Student: The target is a phosphopantetheine attachment site from Clostridium saccharoperbutylacetonicum: MKKILNEIIDYLSKVLTAEKIQEDTQLIEENMLDSLGIVSLLTFIETTFGIDLADDDFDINNFSSPLKIAELIHEHSVEMEK

The starting design is an antibody Fv, numbered sequentially along each chain: VH: EVQLVQSGAEVKKPGASVKVSCKASGYTFTYYLMHWVRQAPGQGLEWMGRISPRNGKTNYAQKFQGRVTMTRDTSISTAYMELSRLRSDDTAVYYCARINQGYWGQGTLVTVSS VL: QSVLTQPPSVSEAPRQRVTISCSGSSSNIEVALVHWYQQLPGKAPKLLIYYDDERPAGVSDRFSGSKSGTSASLAISGLQSEDEADYYCAAVDISLRADVFGGGTKLTVL

Predicted starting complex, target first:
Amino acid sequence: MKKILNEIIDYLSKVLTAEKIQEDTQLIEENMLDSLGIVSLLTFIETTFGIDLADDDFDINNFSSPLKIAELIHEHSVEMEK
Amino acid sequence: EVQLVQSGAEVKKPGASVKVSCKASGYTFTYYLMHWVRQAPGQGLEWMGRISPRNGKTNYAQKFQGRVTMTRDTSISTAYMELSRLRSDDTAVYYCARINQGYWGQGTLVTVSS
Amino acid sequence: QSVLTQPPSVSEAPRQRVTISCSGSSSNIEVALVHWYQQLPGKAPKLLIYYDDERPAGVSDRFSGSKSGTSASLAISGLQSEDEADYYCAAVDISLRADVFGGGTKLTVL
């Protein structure tokens, strides 16, 4: 979990160079990413972690902060661990 | 420390199959896609496909569809790539990789010759 | 053909500076972060630059990355014979939903 969160923060810190990105930074409410920035983030997540973000169950609120994104990735990854 | 350790070099005849293994350590195996990339002598890097260790879902490059099978065993954190109906132009070094994070296995030379 | 376009080779004298270009599109380099790999003869690719211009620990500051529009560049200053290698750019492509590579550039230090 913490490693995933740090990777998301590092990614966003690079994309949003003028901003201090913390786990609770409100990405959607503060309009910090434009449409292409959102698609690029989603594609990075898909190609790194294997989450299909074009799924019918897509909910943009899961991307409201770096912590929410990390929680989504963690939950996705542990459902098949046995 | 993240490590990807691959199986040793192989010599195969045309028409045979080869199965290369990639054992991962230093991270949670089920969190990250594993990619397979090959490189023929003197050539560039060629993406072959990827597998999700979590659920075994694969995506193959169209060129390899029907000849490549990627699998994994989560109990030993190991991914596998099998290439069938080998021909001489399949001679290459085969790599496993976490491409977006820059972690690569040491490579496995597969030589296909009669 | 590779999705990202690199010159097949570049050469320059020792202690000089060389730039390796990587041309892409609005679906990759323009909107995604670029990585660079160094591949020494007989070795696996090694991450040299990530996220456009960041250097991993242990990578000399003689290596630098930059990006403008749909193109990225790797610059190598103070060229040494040990820099002779193949260099690859890589990025995520949002149309293909996959990682894409350049065709590679062979650097010769003359």

How does it sit?

Tutor: Heavy-chain CDR-H1 lies along target Thr47 to Gly50 and reaches Glu7. The light chain covers the target's helical surface around Tyr11, Lys14 and Leu36 to Thr43. All structures and outcomes here are computed predictions, unverified by measurement.

Student: The first round combines heavy-chain p.Gly26Ser, p.Tyr31Phe and p.Asn55Arg. Gly26 grazes target Lys3, Tyr31 rests on target Ile4 and Ser77 and hydrogen-bonds to His74, and Asn55 has no steady partner. Is this expected to raise or lower binding?

Tutor: It is predicted to lower it greatly, leaving no reliable pose. Losing the tyrosine hydroxyl may matter, but no substitution can be singled out.

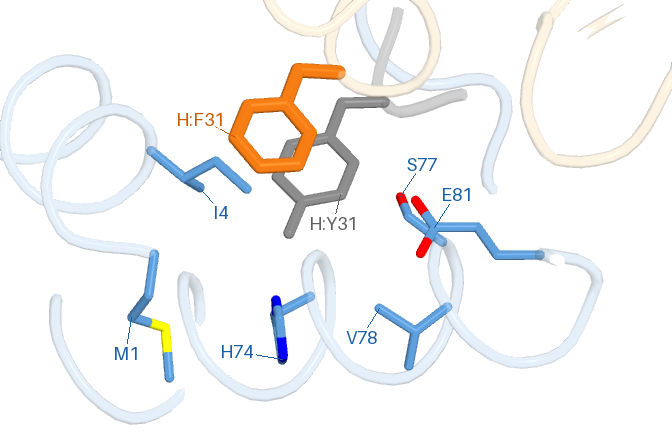
Heavy-chain p.Tyr31Phe on the template's pose near target Ile4, His74 and Ser77, with the old side chain gray, the new orange and target residues blue. Here and below, any dashes link polar atoms that lie close in one sampled model; the text counts only contacts that most of the models share.

Student: Light-chain Ile94 sits against target Val39 and Ser40. Would p.Ile94Phe be preferred over the template?

Tutor: No, the template is predicted to bind far better. The variant's placement is uncertain; perhaps a ring is too bulky against this helix.

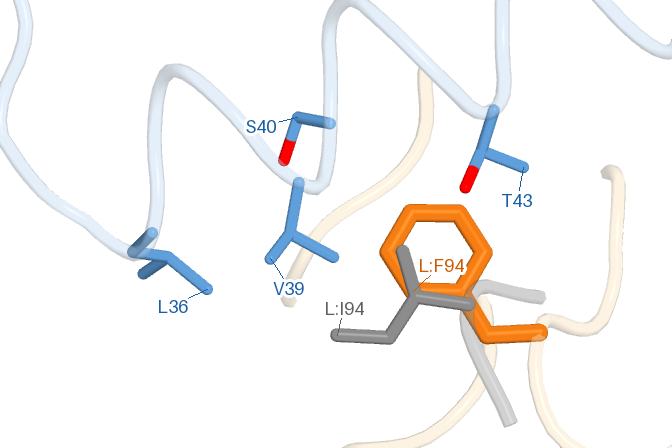
Light-chain p.Ile94Phe beside target Val39 and Ser40.

Student: Light-chain Tyr51 lies against target Asp10, Tyr11 and Lys14. What's the likely effect of p.Tyr51Gln?

Tutor: Likely a large loss in predicted binding, with no dependable pose. Glutamine presumably cannot replace the ring's broad, flat surface.

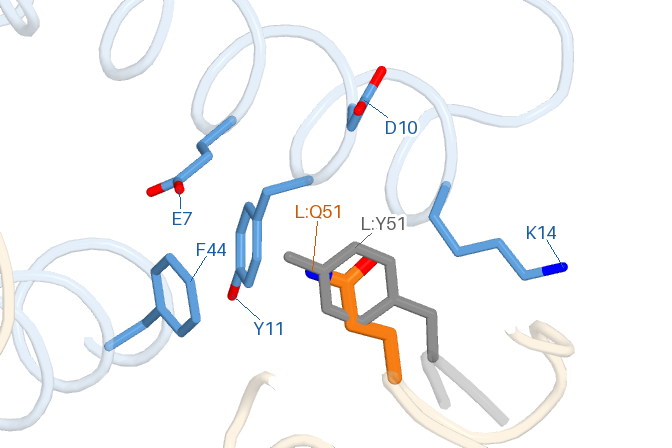
Light-chain p.Tyr51Gln on the template's pose near target Asp10, Tyr11 and Lys14.

Student: Heavy-chain Arg50 only brushes target Thr47. After p.Arg50Val, is the binder expected to attach better?

Tutor: No, it is predicted to attach far less well, without a settled position. So faint a contact doesn't explain that.

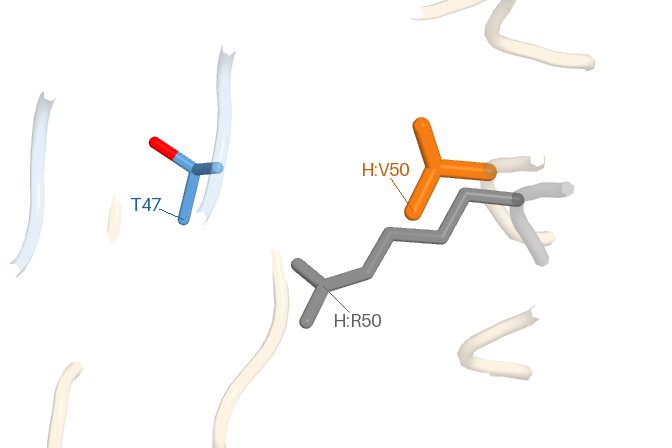
Heavy-chain p.Arg50Val on the template's pose near target Thr47.

Student: Light-chain Val31 touches target Leu36, and its backbone hydrogen-bonds to Ser40. Which way does p.Val31Ser shift predicted affinity?

Tutor: Neither way; modelled affinity is about unchanged, so the template stays. Serine keeps both contacts, probably because the backbone bond needs no particular side chain.

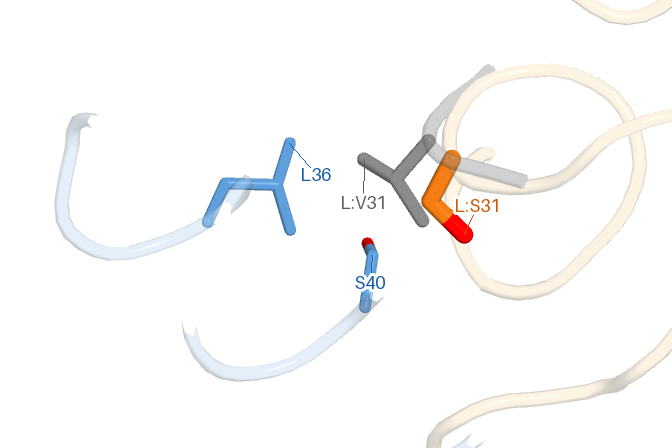
Light-chain p.Val31Ser beside target Leu36 and Ser40.

Student: Back at light-chain Tyr51, over target Asp10, Tyr11 and Lys14, would p.Tyr51Gly be expected to raise or lower binding?

Tutor: Lower it sharply, most likely. No clear pose emerges, which again suggests the ring's packing is needed.

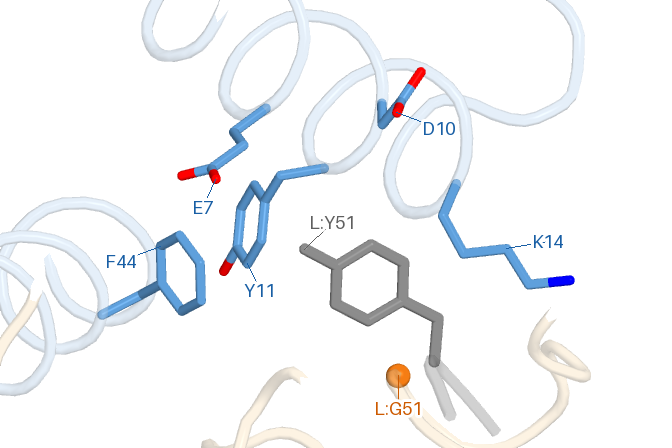
Light-chain p.Tyr51Gly on the template's pose near target Asp10, Tyr11 and Lys14.

Student: Light-chain Asp99 hardly reaches target Thr47. Would p.Asp99Trp be preferred?

Tutor: Yes, it is predicted to bind better and becomes the template. Tryptophan also only grazes target Thr47, but light-chain Val92 now packs there, and heavy-chain Thr30 bonds to target Ser77. Heavy-chain Asn100 loses target Phe44 and Thr47. The benefit may be indirect; the contacts don't settle it.

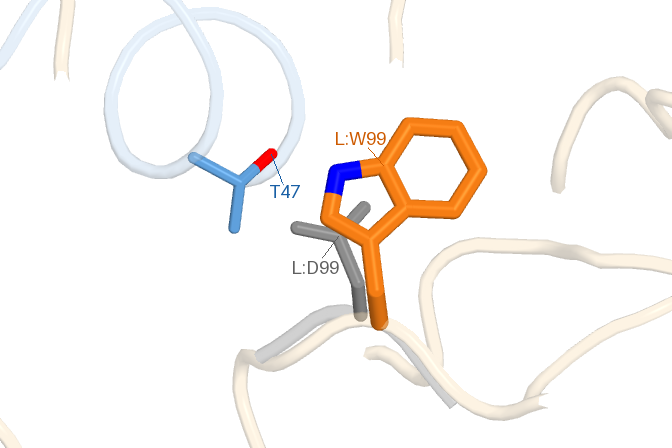
Light-chain p.Asp99Trp beside target Thr47.

Student: Heavy-chain Ser52 skims target Gly50. What's the likely effect of p.Ser52Tyr?

Tutor: Likely no real change, so it isn't kept. Tyrosine hydrogen-bonds to the target's Glu46 backbone and covers Gly50 to Asp52. Losses elsewhere, including hydrogen bonds to target Ser40 and Ser77, may offset that.

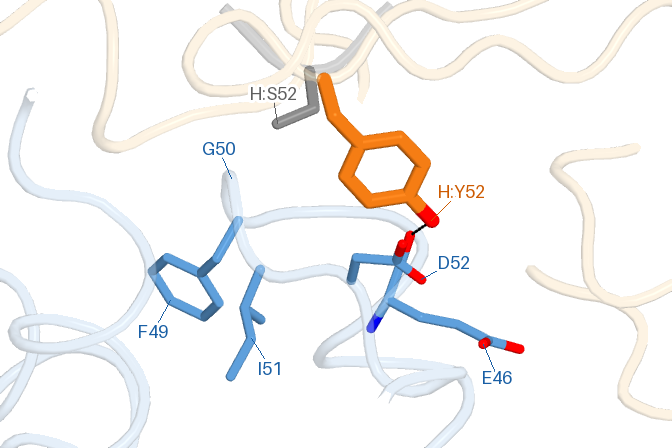
Heavy-chain p.Ser52Tyr beside target Glu46 and Gly50 to Asp52.

Student: Heavy-chain Tyr31 contacts target Ile4, His74 and Ser77. Light-chain Leu33 meets target Tyr11, Lys14 and Val15, and light-chain Arg97 pairs with target Glu46. Is the binder expected to attach better with heavy-chain p.Tyr31Ser plus light-chain p.Leu33Trp and p.Arg97His?

Tutor: No, predicted attachment is much weaker, with no trustworthy pose. Three contact sites change together, so the cause is unresolved.

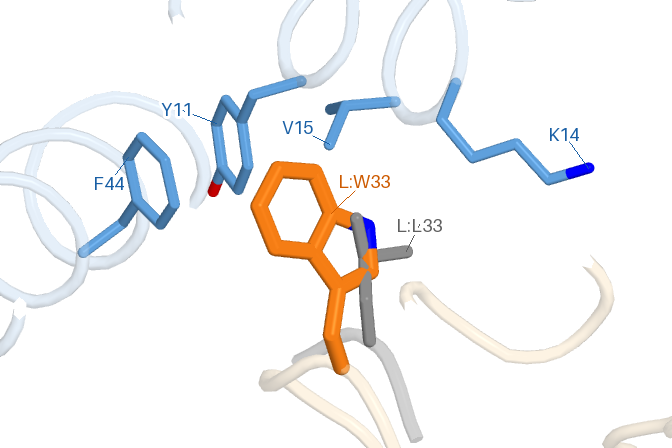
Light-chain p.Leu33Trp on the template's pose near target Tyr11, Lys14 and Val15.

Student: Which way does computed affinity move if light-chain Tyr51, still against target Asp10, Tyr11 and Lys14, takes p.Tyr51Asp?

Tutor: Downward; it likely drops steeply. Aspartate holds only target Lys14 of the three. As with glutamine and glycine, the missing ring is the probable cause, and a negative charge near target Asp10 may add to it.

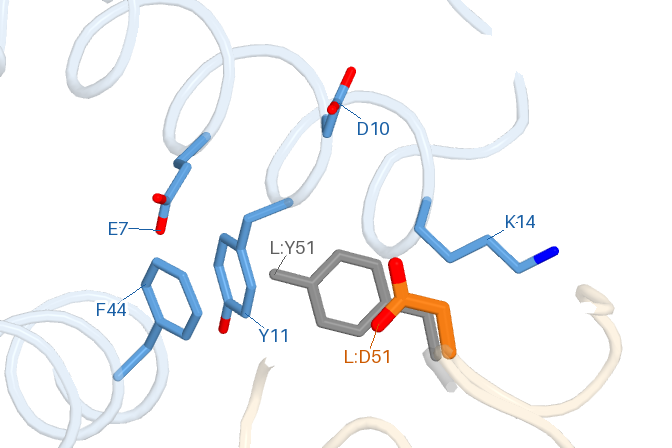
Light-chain p.Tyr51Asp beside target Asp10, Tyr11 and Lys14.

Student: Heavy-chain Tyr32 hydrogen-bonds to target Glu7 and packs against it and Phe49. Is p.Tyr32Phe predicted to raise or lower binding?

Tutor: Most likely lower it greatly; the pose becomes unreliable. Only the hydroxyl is removed, so its bond to the target's carboxylate appears important.

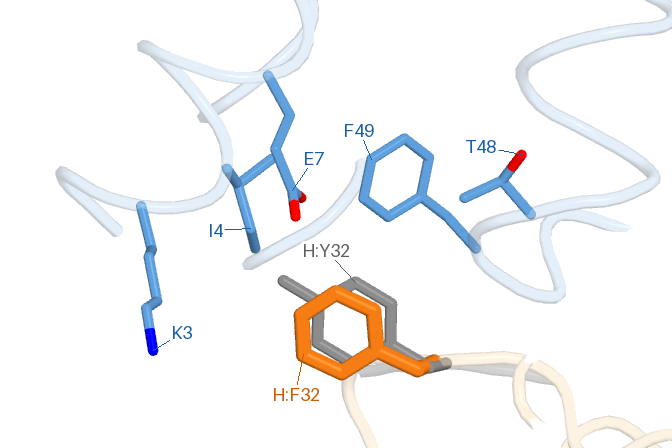
Heavy-chain p.Tyr32Phe on the template's pose near target Glu7 and Phe49.

Student: In the light chain, Leu33 meets target Tyr11, Lys14 and Val15, Asp53 forms a salt bridge with target Lys14, and Asp93 grazes target Thr43. Would p.Leu33Tyr with p.Asp53Glu and p.Asp93Asn be preferred?

Tutor: No, the template is expected to bind far better. The variant finds no convincing pose. Tyrosine might crowd the leucine's site, but it isn't tested alone.

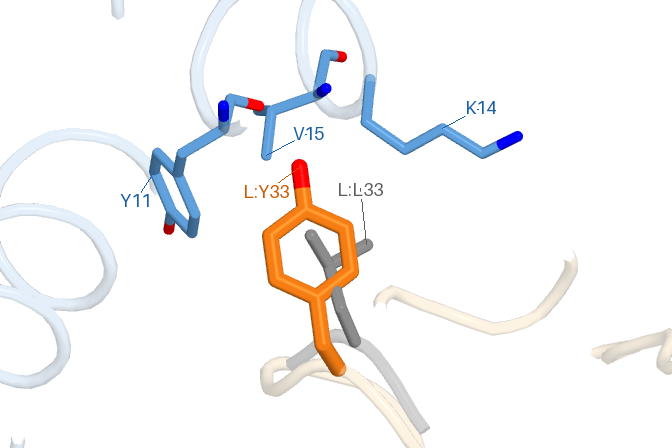
Light-chain p.Leu33Tyr on the template's pose near target Tyr11, Lys14 and Val15.

Student: Heavy-chain Arg54 bonds to the target's His76 backbone and touches Ser77 and Met80. Heavy-chain Gln101 brushes target Glu7 and Thr48, while light-chain Ile94 rests on target Val39 and Thr43. What's the likely effect of heavy-chain p.Arg54Lys and p.Gln101Arg with light-chain p.Ile94Asp?

Tutor: Likely a large loss, with no clear placement. A charge against target Val39 could be costly, though the other substitutions may contribute.

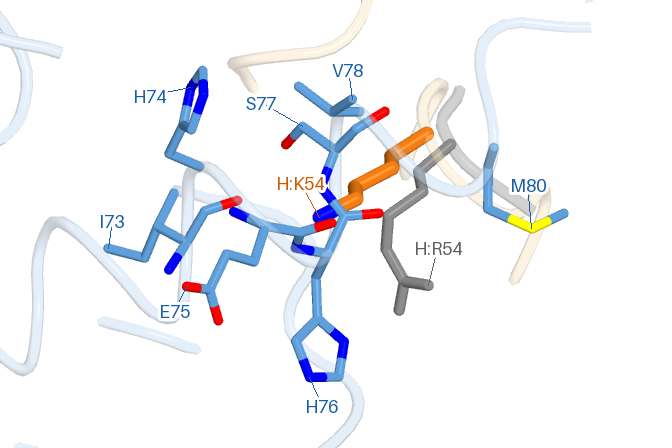
Heavy-chain p.Arg54Lys on the template's pose near target His76, Ser77 and Met80.

Student: With light-chain p.Leu33Ala alone, at the site against target Tyr11, Lys14 and Val15, is the binder expected to attach better?

Tutor: No, it is predicted to attach far less well, and its pose is doubtful. Alanine probably leaves this hydrophobic patch unfilled. Both variants with larger rings also fare badly, hinting at a size preference.

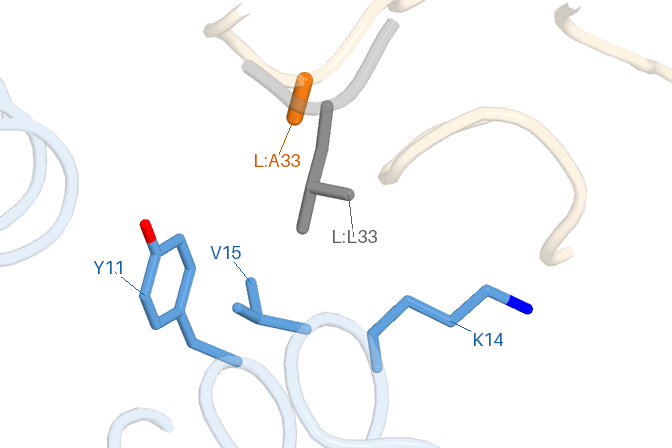
Light-chain p.Leu33Ala on the template's pose near target Tyr11, Lys14 and Val15.

Student: Heavy-chain Tyr32 still engages target Glu7 and Phe49. Which way does p.Tyr32Leu shift predicted affinity?

Tutor: Downward, likely by a lot, with no firm pose. Like phenylalanine, leucine cannot hydrogen-bond to target Glu7, a plausible shared cause.

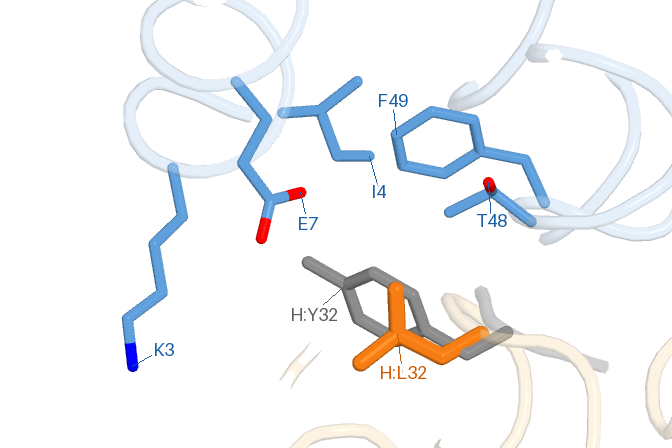
Heavy-chain p.Tyr32Leu on the template's pose near target Glu7 and Phe49.

Student: Heavy-chain Leu33 touches target Thr47, Thr48 and Gly50, with a backbone-to-backbone bond to Thr48. Would p.Leu33Ala be expected to raise or lower binding?

Tutor: Raise it, most likely, and it joins the template. Alanine gives up the packing but keeps the bond. Heavy-chain His35 and Arg50 now press against target Thr47, and Arg50 against target Glu46 too, so the smaller side chain may let its neighbours approach.

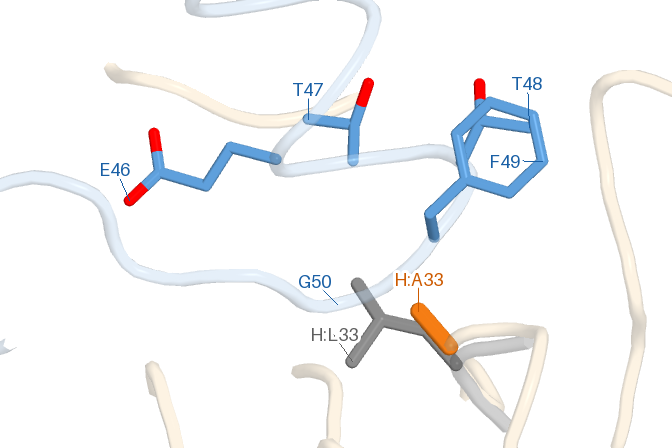
Heavy-chain p.Leu33Ala beside target Glu46 to Gly50.

Student: Heavy-chain Ser52 now hydrogen-bonds to the target's Gly50 backbone, heavy-chain Arg54 lies on target His76, Ser77 and Met80, and light-chain Asp53 pairs with target Lys14. Would heavy-chain p.Ser52Tyr and p.Arg54Ile with light-chain p.Asp53Asn be preferred?

Tutor: Yes, predicted binding is better, and all three carry forward. Tyrosine again bonds to the target's Glu46 backbone and covers Gly50 to Asp52, isoleucine settles on target Ser77 to Glu79, and asparagine hydrogen-bonds to target Lys14. New backbone bonds from CDR-H1 to target Phe49 and Gly50 suggest a closer fit, although heavy-chain Arg50 loses its salt bridge to target Glu46. No single substitution earns the credit; tyrosine alone was neutral on an earlier template.

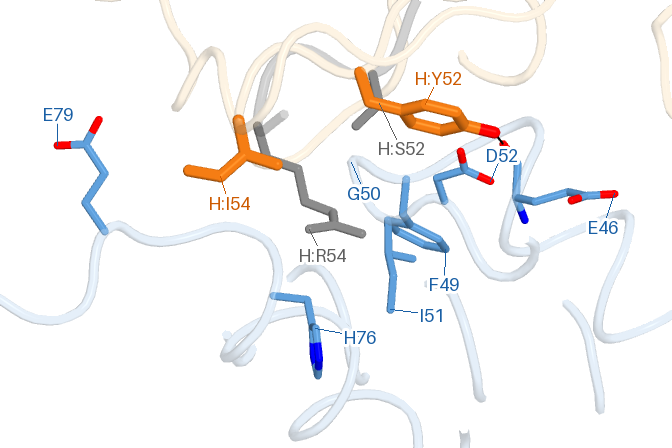
Heavy-chain p.Ser52Tyr and p.Arg54Ile near target Glu46, Gly50, Asp52, His76 and Glu79.

Student: Heavy-chain Tyr31 now packs against target Ile4, His74, Ser77 and Val78, and hydrogen-bonds to His74 and, through its backbone, Gly50. What's the likely effect of p.Tyr31Arg?

Tutor: Likely a large loss, leaving the pose uncertain. This site may need both ring and hydroxyl, which would also fit the phenylalanine and serine variants.

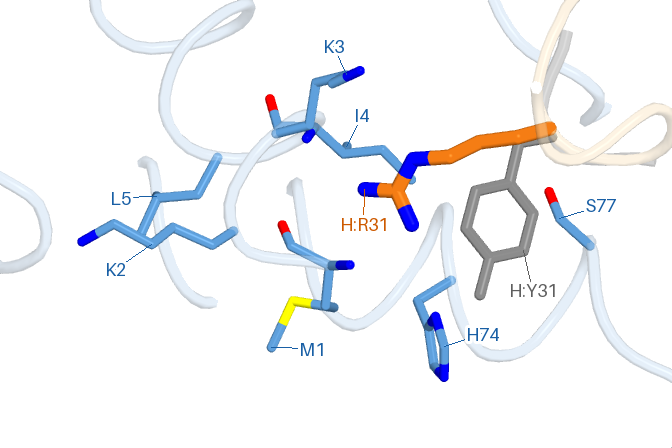
Heavy-chain p.Tyr31Arg on the template's pose near target Ile4, His74 and Ser77.

Student: Which design is best overall?

Tutor: The one with heavy-chain p.Leu33Ala, p.Ser52Tyr and p.Arg54Ile and light-chain p.Asp53Asn and p.Asp99Trp. It has a confidently modelled interface and is predicted to bind far better than the start: VH: EVQLVQSGAEVKKPGASVKVSCKASGYTFTYYAMHWVRQAPGQGLEWMGRIYPINGKTNYAQKFQGRVTMTRDTSISTAYMELSRLRSDDTAVYYCARINQGYWGQGTLVTVSS VL: QSVLTQPPSVSEAPRQRVTISCSGSSSNIEVALVHWYQQLPGKAPKLLIYYDNERPAGVSDRFSGSKSGTSASLAISGLQSEDEADYYCAAVDISLRAWVFGGGTKLTVL

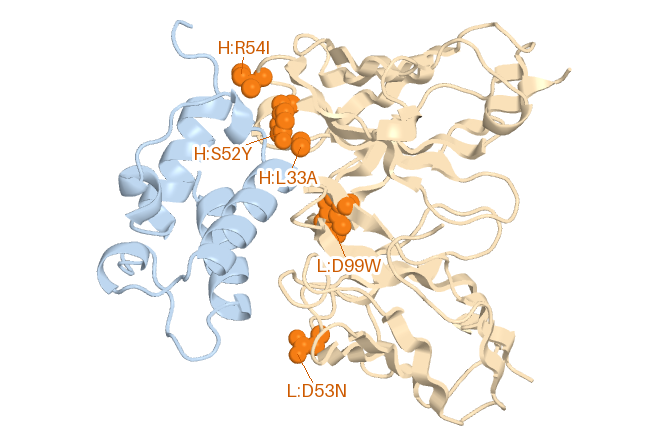
The final complex, with the target pale blue, the binder pale orange and side chains differing from the start as orange spheres.

Student: What does this target want from a binder?

Tutor: The predictions favor tyrosine at heavy-chain 31, by target Ile4 and His74, at heavy-chain 32, bonding to target Glu7, and at light-chain 51, across target Asp10 and Lys14. They favor medium aliphatic side chains at light-chain 33, against target Tyr11 and Val15, and light-chain 94, against target Val39. Heavy-chain 33 does better small, its backbone pairing with target Thr48 and Phe49. Arginine at heavy-chain 50 and tryptophan at light-chain 99 are favored for less evident reasons.

Heavy-chain Tyr52 and Ile54 with light-chain Asn53 are supported only as a set, while light-chain 31 tolerates serine. The predictions argue against replacing the three anchoring tyrosines, shrinking light-chain Leu33, enlarging light-chain Ile94, or assuming that a faint contact makes a residue dispensable.